Reading a nanobody interface against a resolvase domain

The target is the N-terminal domain of a resolvase from Anaerobium acetethylicum.

Target sequence: MEEHVRICIYVRSNDRSSKLDTRLEELLEFAKQHSLKVTKCIVEIDEAGDISREGIKQLLRGLCDGEYEMILITSIDTITKCGKEIHSFLETVERYGKSLYSVGDGKKLTINSYSIS

Starting nanobody: EVQLVESGGGLVQPGGSLRLSCAASGFTGRIYFVAWFRQAPGKEREGVSGIWVGAGITYYADSVKGRFTISSDNAKNTVYLQMNSLRPEDTAVYYCARPGWYFVLDILGDDFDYWGKGTLVTVSS

This is the structural model for those sequences.
């Protein structure tokens, strides 16, 4: 008896605009289409994208605590645009034995995807 | 200003039905989460059901699956909880709630930013 994969949806936007709703809708529809169980959803507004922000801390805490197995995002730049931080973030996800899926890229993101930086 | 107003509570016999409404105002956006909670006297508040309005994705506590149905009318900014086959243990004050614009949401957890005042449901013969 197998349960659906548990996920956290993470959305960030620079402001409270229709783009936020569009991103959230896209991720919710993807989760529905692929029978993913949404156990947590984090939505934040943050223009700078500082990797040390509260939303990222809570995202990683829930992942570490086993509240979900996968993080679902539209693209990696919602987490950070800095290549070193991308690598560090991916390393952390993989160290926890978890996964990160980008709907915009249509694939799981791994250290090998960003090993150049 | 964000407001949530519940209605539809009342006295009903076991096996009966009630439909609760949660009217929301002061929100902007077409995708948002609304949940129903309940609290019986002397007990902790518990999650009952939730819905992603706009996407139609729903959640239910095990104790109400098959008996309660959550739905929404997005044009009216209203969420409904149809409660069938009611039991005495369903007696509680029912609240609707939603997160703020920025949120960390545990589905059916109770850390929400906006709460209605509640509507009483009494199931008694």
């Amino acid at each position: 008896m197998e349960e659906h994969v548990r996920i956290c949806i993470y959305v960030r936007s620079n402001d409270r605009s229709s783009k936020l709703d569009t991103r959230l809708e896209e991720l919710l529809e993807f989760a529905k289409q692929h029978s993913l169980k949404v156990t947590k959803c984090i939505v934040e507004i943050d223009e700078a994208g500082d990797i040390s922000r509260e939303g990222i801390k809570q995202l990683l805490r829930g992942l570490c605590d086993g509240e979900y197995e996968m993080i679902l995002i539209t693209s990696i730049d919602t987490i950070t645009k800095c290549g070193k931080e991308i690598h560090s973030f991916l390393e952390t996800v993989e160290r926890y034995g978890k996964s990160l899926y980008s709907v915009g890229d249509g694939k799981k993101l791994t250290i090998n995807s960003y090993s150049i930086s | 200003e964000v407001q949530l107003v519940e209605s539809g509570g009342g006295l009903v016999q076991p096996g009966g039905s009630l439909r609760l409404s949660c009217a929301a105002s002061g929100f902007t956006g077409r995708i948002y989460f609304v949940a129903w909670f309940r609290q019986a006297p002397g007990k902790e508040r518990e999650g009952v059901s939730g819905i992603w309005v706009g996407a139609g994705i729903t959640y239910y506590a095990d104790s109400v699956k098959g008996r309660f149905t959550i739905s929404s009318d997005n044009a009216k900014n209203t969420v409904y909880l149809q409660m069938n086959s009611l039991r005495p243990e369903d007696t509680a004050v029912y609240y609707c709630a939603r997160p703020g614009w920025y949120f960390v949401l545990d589905i059916l957890g109770d850390d929400f930013d906006y709460w209605g005042k509640g509507t009483l449901v009494t199931v008694s013969s």

All structures and binding outcomes here come from computer prediction, with nothing measured. Numbering runs sequentially along each chain, without an antibody scheme.

The nanobody's CDR1 and CDR2 lie against a target helix running through Asp21, Leu24, Glu25, Leu28 and Lys32. CDR3 follows a target strand, with backbone hydrogen bonds to Thr39, Cys41 and Val43. Each step mutates the reference, meaning the best design so far.

Problem 1. What does tyrosine in place of Ala55 in CDR2 do?

Solution. The mutant is expected to be a weaker binder. Alanine rests on target Leu28, while tyrosine also reaches Glu25 and Glu29. Binder Arg30 stops packing against target Asp21, so the ring may disturb the fit along the helix.

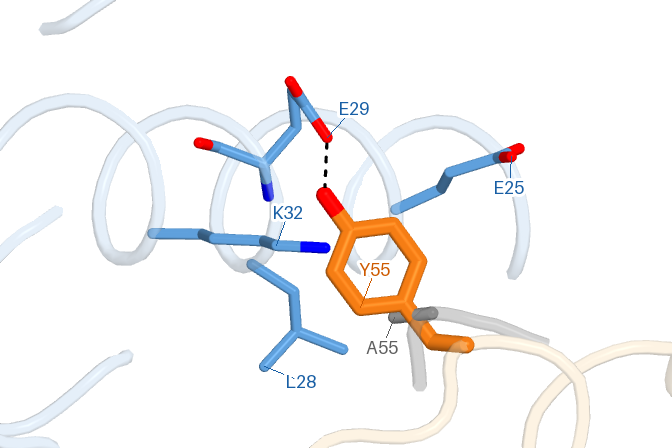
Tyrosine (orange) in place of Ala55 (gray), with target Glu25, Leu28, Glu29 and Lys32 (blue). These views use one predicted model apiece and draw its polar contacts as dashes; only those that persist from model to model count as bonds in the text.

Problem 2. What about valine in place of Ala55?

Solution. This is expected to be a stronger binder and becomes the reference. Valine keeps the contact with target Leu28 and adds a backbone hydrogen bond to Lys32. A compact hydrophobic branch probably suits the leucine surface.

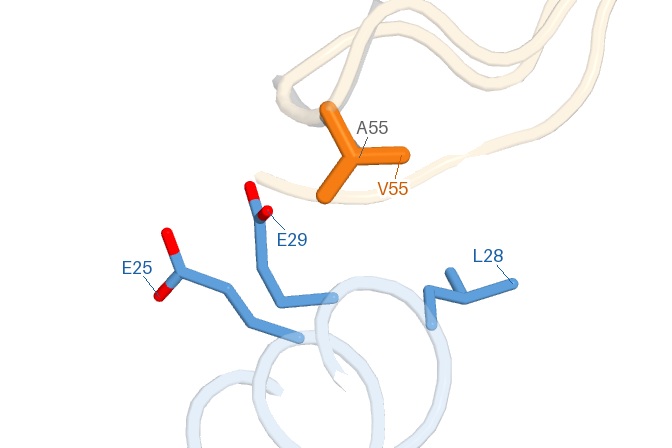
Valine in place of Ala55, with target Glu25, Leu28 and Glu29.

Problem 3. What follows from glycine in place of Arg30 in CDR1 and tryptophan in place of Tyr59 beside CDR2?

Solution. A much weaker binder is predicted. Glycine gives up arginine's salt bridge to target Glu25 and its hold on Asp21. Tryptophan loses tyrosine's hydrogen bond to the target's Val38 backbone. Either loss could be responsible.

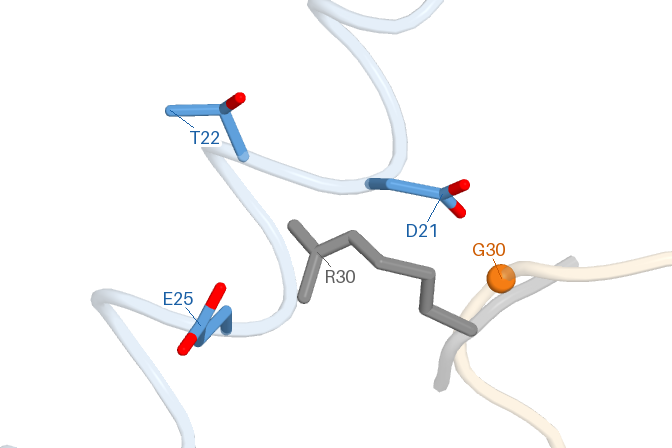
Glycine in place of Arg30, with target Asp21, Thr22 and Glu25.

Problem 4. How does arginine in place of Tyr102 in CDR3 fare?

Solution. Predicted binding is about level, so the reference stays. Tyrosine lies against target Arg16, Leu20 and Ile45. Arginine keeps only Ile45 but hydrogen-bonds to its backbone, perhaps an even trade.

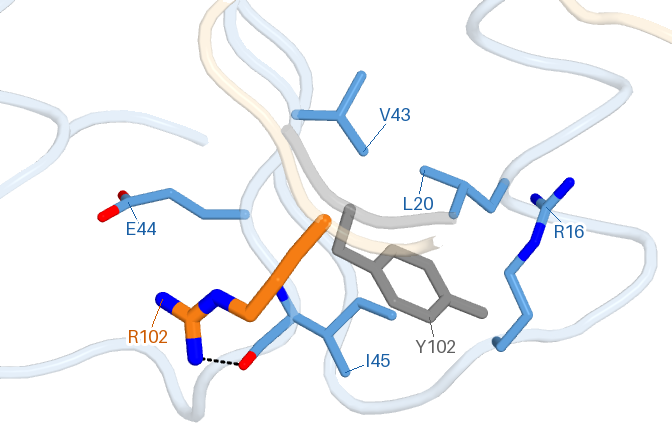
Arginine in place of Tyr102, with target Arg16, Leu20 and Ile45.

Problem 5. What does phenylalanine in place of Ile31 in CDR1 do?

Solution. It is expected to make a far weaker binder. Isoleucine nestles against target Asp21, Leu24 and Glu25, whereas phenylalanine meets only Glu25. Neighbouring Arg30 also lets go of Asp21, suggesting that the ring fits poorly here.

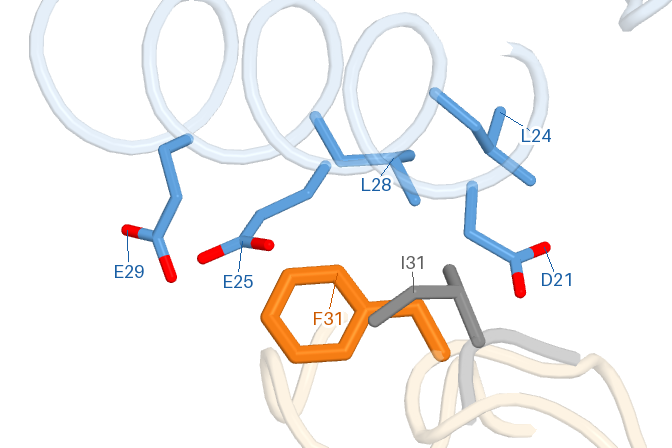
Phenylalanine in place of Ile31, with target Asp21, Leu24 and Glu25.

Problem 6. What comes of tyrosine in place of both Phe103 and Ile107 in CDR3?

Solution. Little change in binding is expected, and neither mutation is kept. Tyr103 retains the backbone bond and packing with target Val43 but loses Cys41. Tyr107 still touches target Thr39, without isoleucine's backbone bond. The contacts do not explain why these losses cost so little.

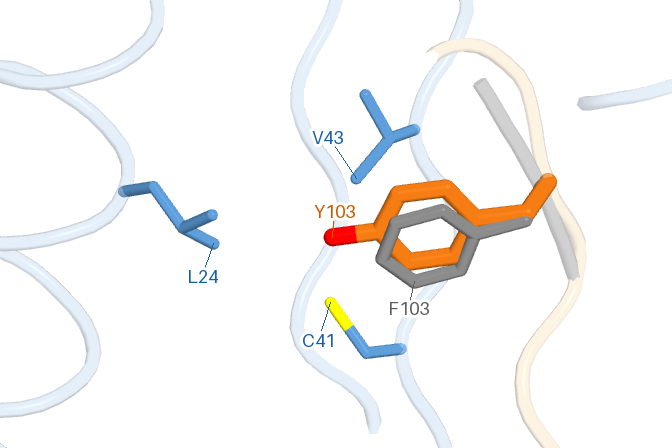
Tyrosine in place of Phe103, with target Leu24, Cys41 and Val43.

Problem 7. How does phenylalanine in place of Val55 in CDR2 compare?

Solution. The expectation is a much weaker binder. The ring keeps valine's contacts with target Leu28 and Lys32 and extends to Glu25 and Glu29, but binder Arg30 loses its backbone bond to Asp21. As with tyrosine, bulk here seems to unsettle CDR1.

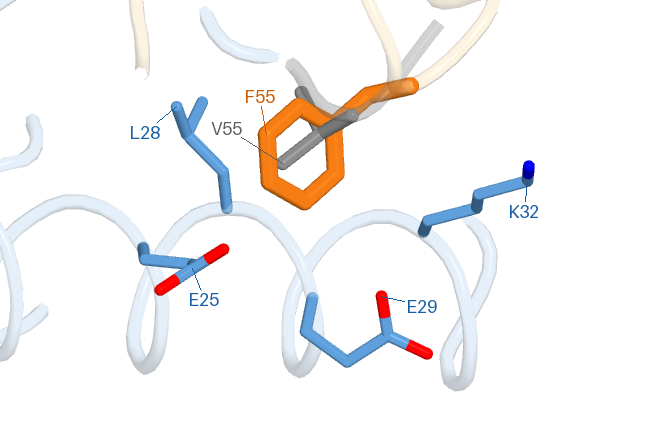
Phenylalanine in place of Val55, with target Glu25, Leu28, Glu29 and Lys32.

Problem 8. What happens with arginine in place of Tyr59 beside CDR2 and leucine in place of Phe103 in CDR3?

Solution. Together they are expected to give a far weaker binder. Arginine preserves the bond to target Val38 but brings positive charge near Lys37. Leucine only grazes the strand, losing phenylalanine's packing and its backbone bond to target Val43. Repulsion and poorer packing may both contribute.

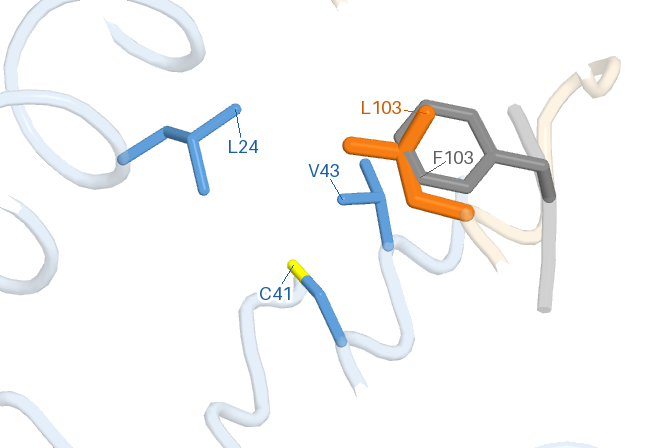
Leucine in place of Phe103, with target Leu24, Cys41 and Val43.

Problem 9. What about alanine in place of Ile31 in CDR1 and glutamine in place of Val104 in CDR3?

Solution. Predicted binding falls sharply. Alanine keeps target Leu24 and Glu25 but misses Asp21, and glutamine trades valine's hydrophobic partner, Ile42, for Lys40. Binder Asp106 and Ile107 lose their bonds to target Lys40 and Thr39. The two mutations' shares cannot be separated.

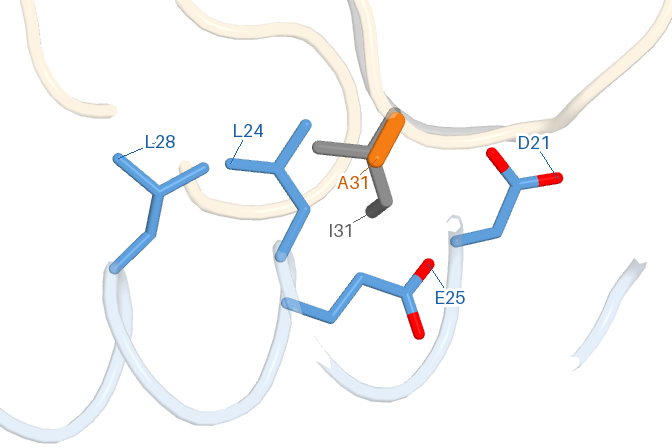
Alanine in place of Ile31, with target Asp21, Leu24 and Glu25.

Problem 10. What results from arginine in place of Tyr102 and tyrosine in place of Phe103, both in CDR3?

Solution. The pair is expected to make a stronger binder, and both join Val55 in the reference. Arg102 keeps only target Ile45, Tyr103 preserves phenylalanine's contacts with Cys41 and Val43, and binder Leu105 gains packing against Cys41. The loop may sit better on the strand. Arg102 alone made little difference, but Tyr103 is untested alone, so the credit stays with the pair.

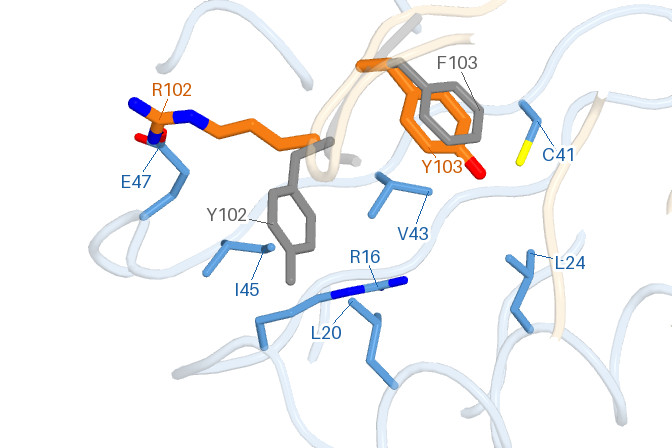
Arginine in place of Tyr102 and tyrosine in place of Phe103, with target Cys41, Val43 and Ile45.

Problem 11. What does tryptophan in place of Val104 in CDR3 do?

Solution. A weaker binder is expected. Valine sits against target Ile42 and Gln58, while tryptophan merely brushes Lys40. In this model the large ring apparently fails to settle into valine's place.

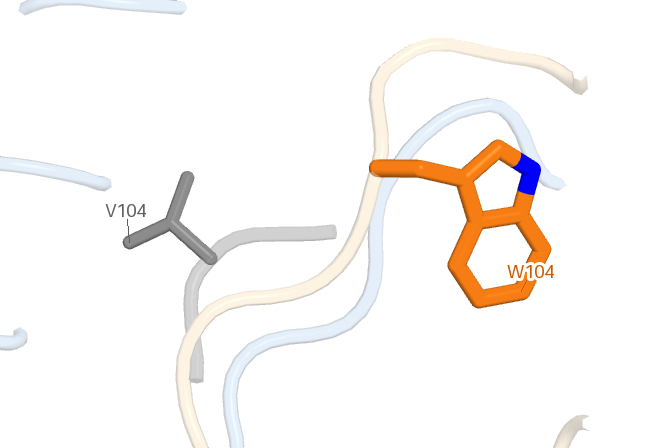
Tryptophan in place of Val104, with the old binder laid onto the new pose and no target residue close enough to draw.

Problem 12. What if tryptophan in place of Val104 comes with asparagine in place of Leu105, also in CDR3?

Solution. This is expected to be a much weaker binder. Tryptophan again misses target Ile42 and Gln58, and polar asparagine loses leucine's packing and backbone bond with Cys41. Binder Asp106 and Ile107 lose their bonds too, as though the loop were peeling away.

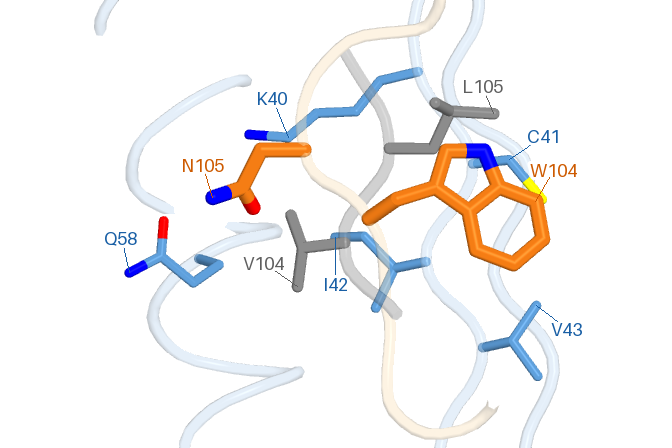
Tryptophan in place of Val104 and asparagine in place of Leu105, with target Lys40, Cys41, Ile42 and Gln58.

Problem 13. How does glycine in place of Asp106 in CDR3 fare?

Solution. The model points to a far weaker binder. Aspartate forms a salt bridge with target Lys40, despite lying near negative Glu67. Glycine hardly reaches the target, and its neighbours lose packing with Cys41 and the backbone bond to Thr39. The bridge probably anchors this stretch, and glycine's flexibility may loosen it further.

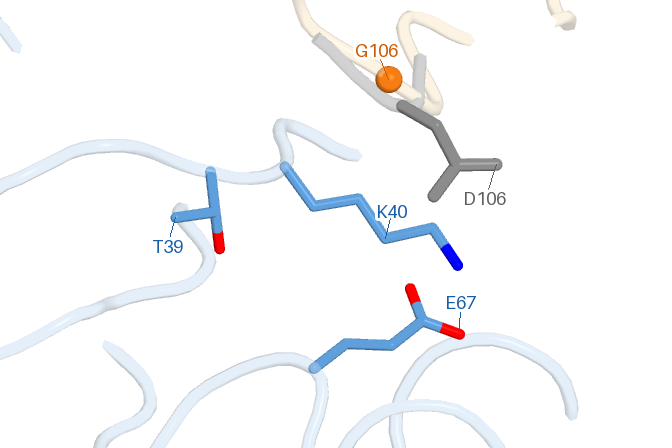
Glycine in place of Asp106, with target Thr39, Lys40 and Glu67.

Problem 14. What about phenylalanine in place of Leu105 in CDR3?

Solution. The mutant is expected to be a weaker binder. Phenylalanine keeps leucine's packing and backbone bond with target Cys41, but binder Val55 and Tyr59 lose their hydrogen bonds to Lys32 and Val38. The ring may shift CDR2, at a cost that new packing elsewhere does not repay.

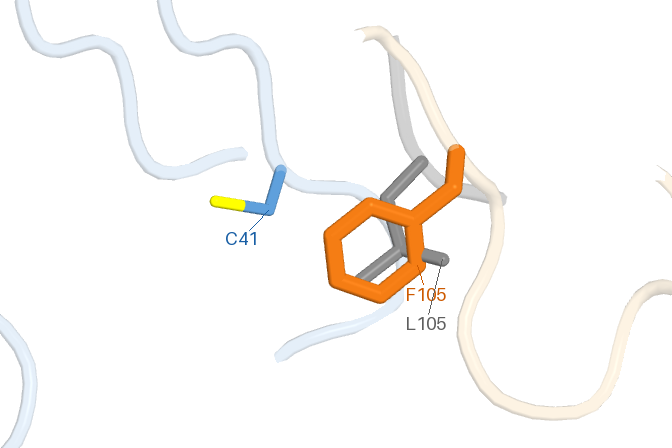
Phenylalanine in place of Leu105, with target Cys41.

Problem 15. What follows from serine in place of Gly29 in CDR1 and tryptophan in place of Val104 in CDR3?

Solution. Predicted binding is essentially unchanged, and the reference stands. Serine, like glycine, only skims target Asp21. Tryptophan now keeps valine's partners, target Ile42 and Gln58, and adds Glu44, Glu54 and Gly55. The ring can therefore fit, though without evident gain, and the contacts do not show why it does so here.

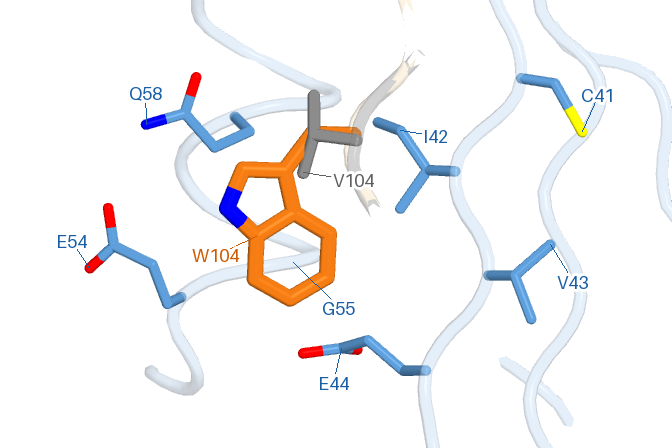
Tryptophan in place of Val104, with target Ile42, Glu44, Glu54, Gly55 and Gln58.

Problem 16. What comes of serine in place of Gly54 in CDR2 and leucine in place of Ile107 in CDR3?

Solution. A far weaker binder is expected. Glycine just brushes target Glu25 and isoleucine packs and backbone-bonds with Thr39, but neither replacement makes lasting contact. Binder Asp106 also loses its bridge to target Lys40. Isoleucine's branching may favor an extended backbone, though serine could be the cause instead.

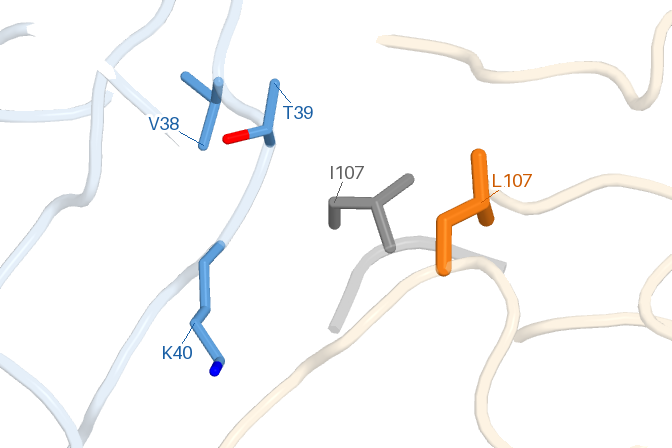
Leucine in place of Ile107, with target Val38, Thr39 and Lys40.

The best design overall comes from step 10 and carries Val55, Arg102 and Tyr103. It is expected to be a much stronger binder than the start, and its interface is modelled with confidence.

Final nanobody: EVQLVESGGGLVQPGGSLRLSCAASGFTGRIYFVAWFRQAPGKEREGVSGIWVGVGITYYADSVKGRFTISSDNAKNTVYLQMNSLRPEDTAVYYCARPGWRYVLDILGDDFDYWGKGTLVTVSS

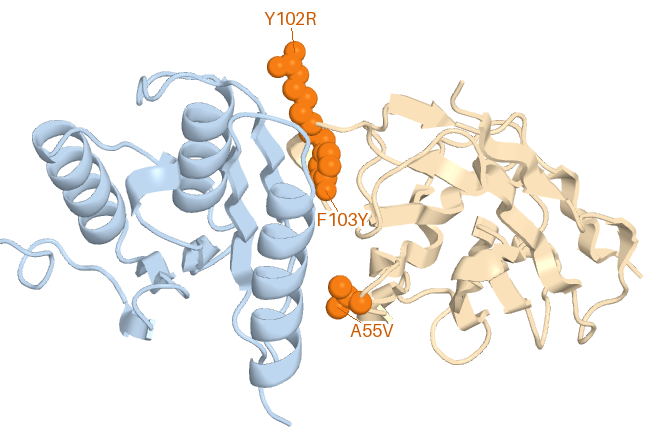
The final complex, with the target pale blue, the binder pale orange and the side chains that differ from the start as orange spheres.

Along the target's strand, the predictions favor a CDR3 that keeps its backbone bonds to Thr39, Cys41 and Val43. The preferred binder residues are Arg102 paired with aromatic Tyr103, compact hydrophobic Val104 and Leu105, acidic Asp106 facing target Lys40, and Ile107. Along the helix, they favor modest aliphatic side chains: Ile31 against target Leu24 and Val55 against Leu28. Arg30 and Tyr59 appear worth keeping for their polar bonds, though neither is tested alone.

The predictions argue against aromatic rings at binder positions 31, 55 and 105 and against removing the side chain at 106, and they show no benefit from tryptophan at 104. A larger side chain that touches more of this target can still cost bonds elsewhere in the interface.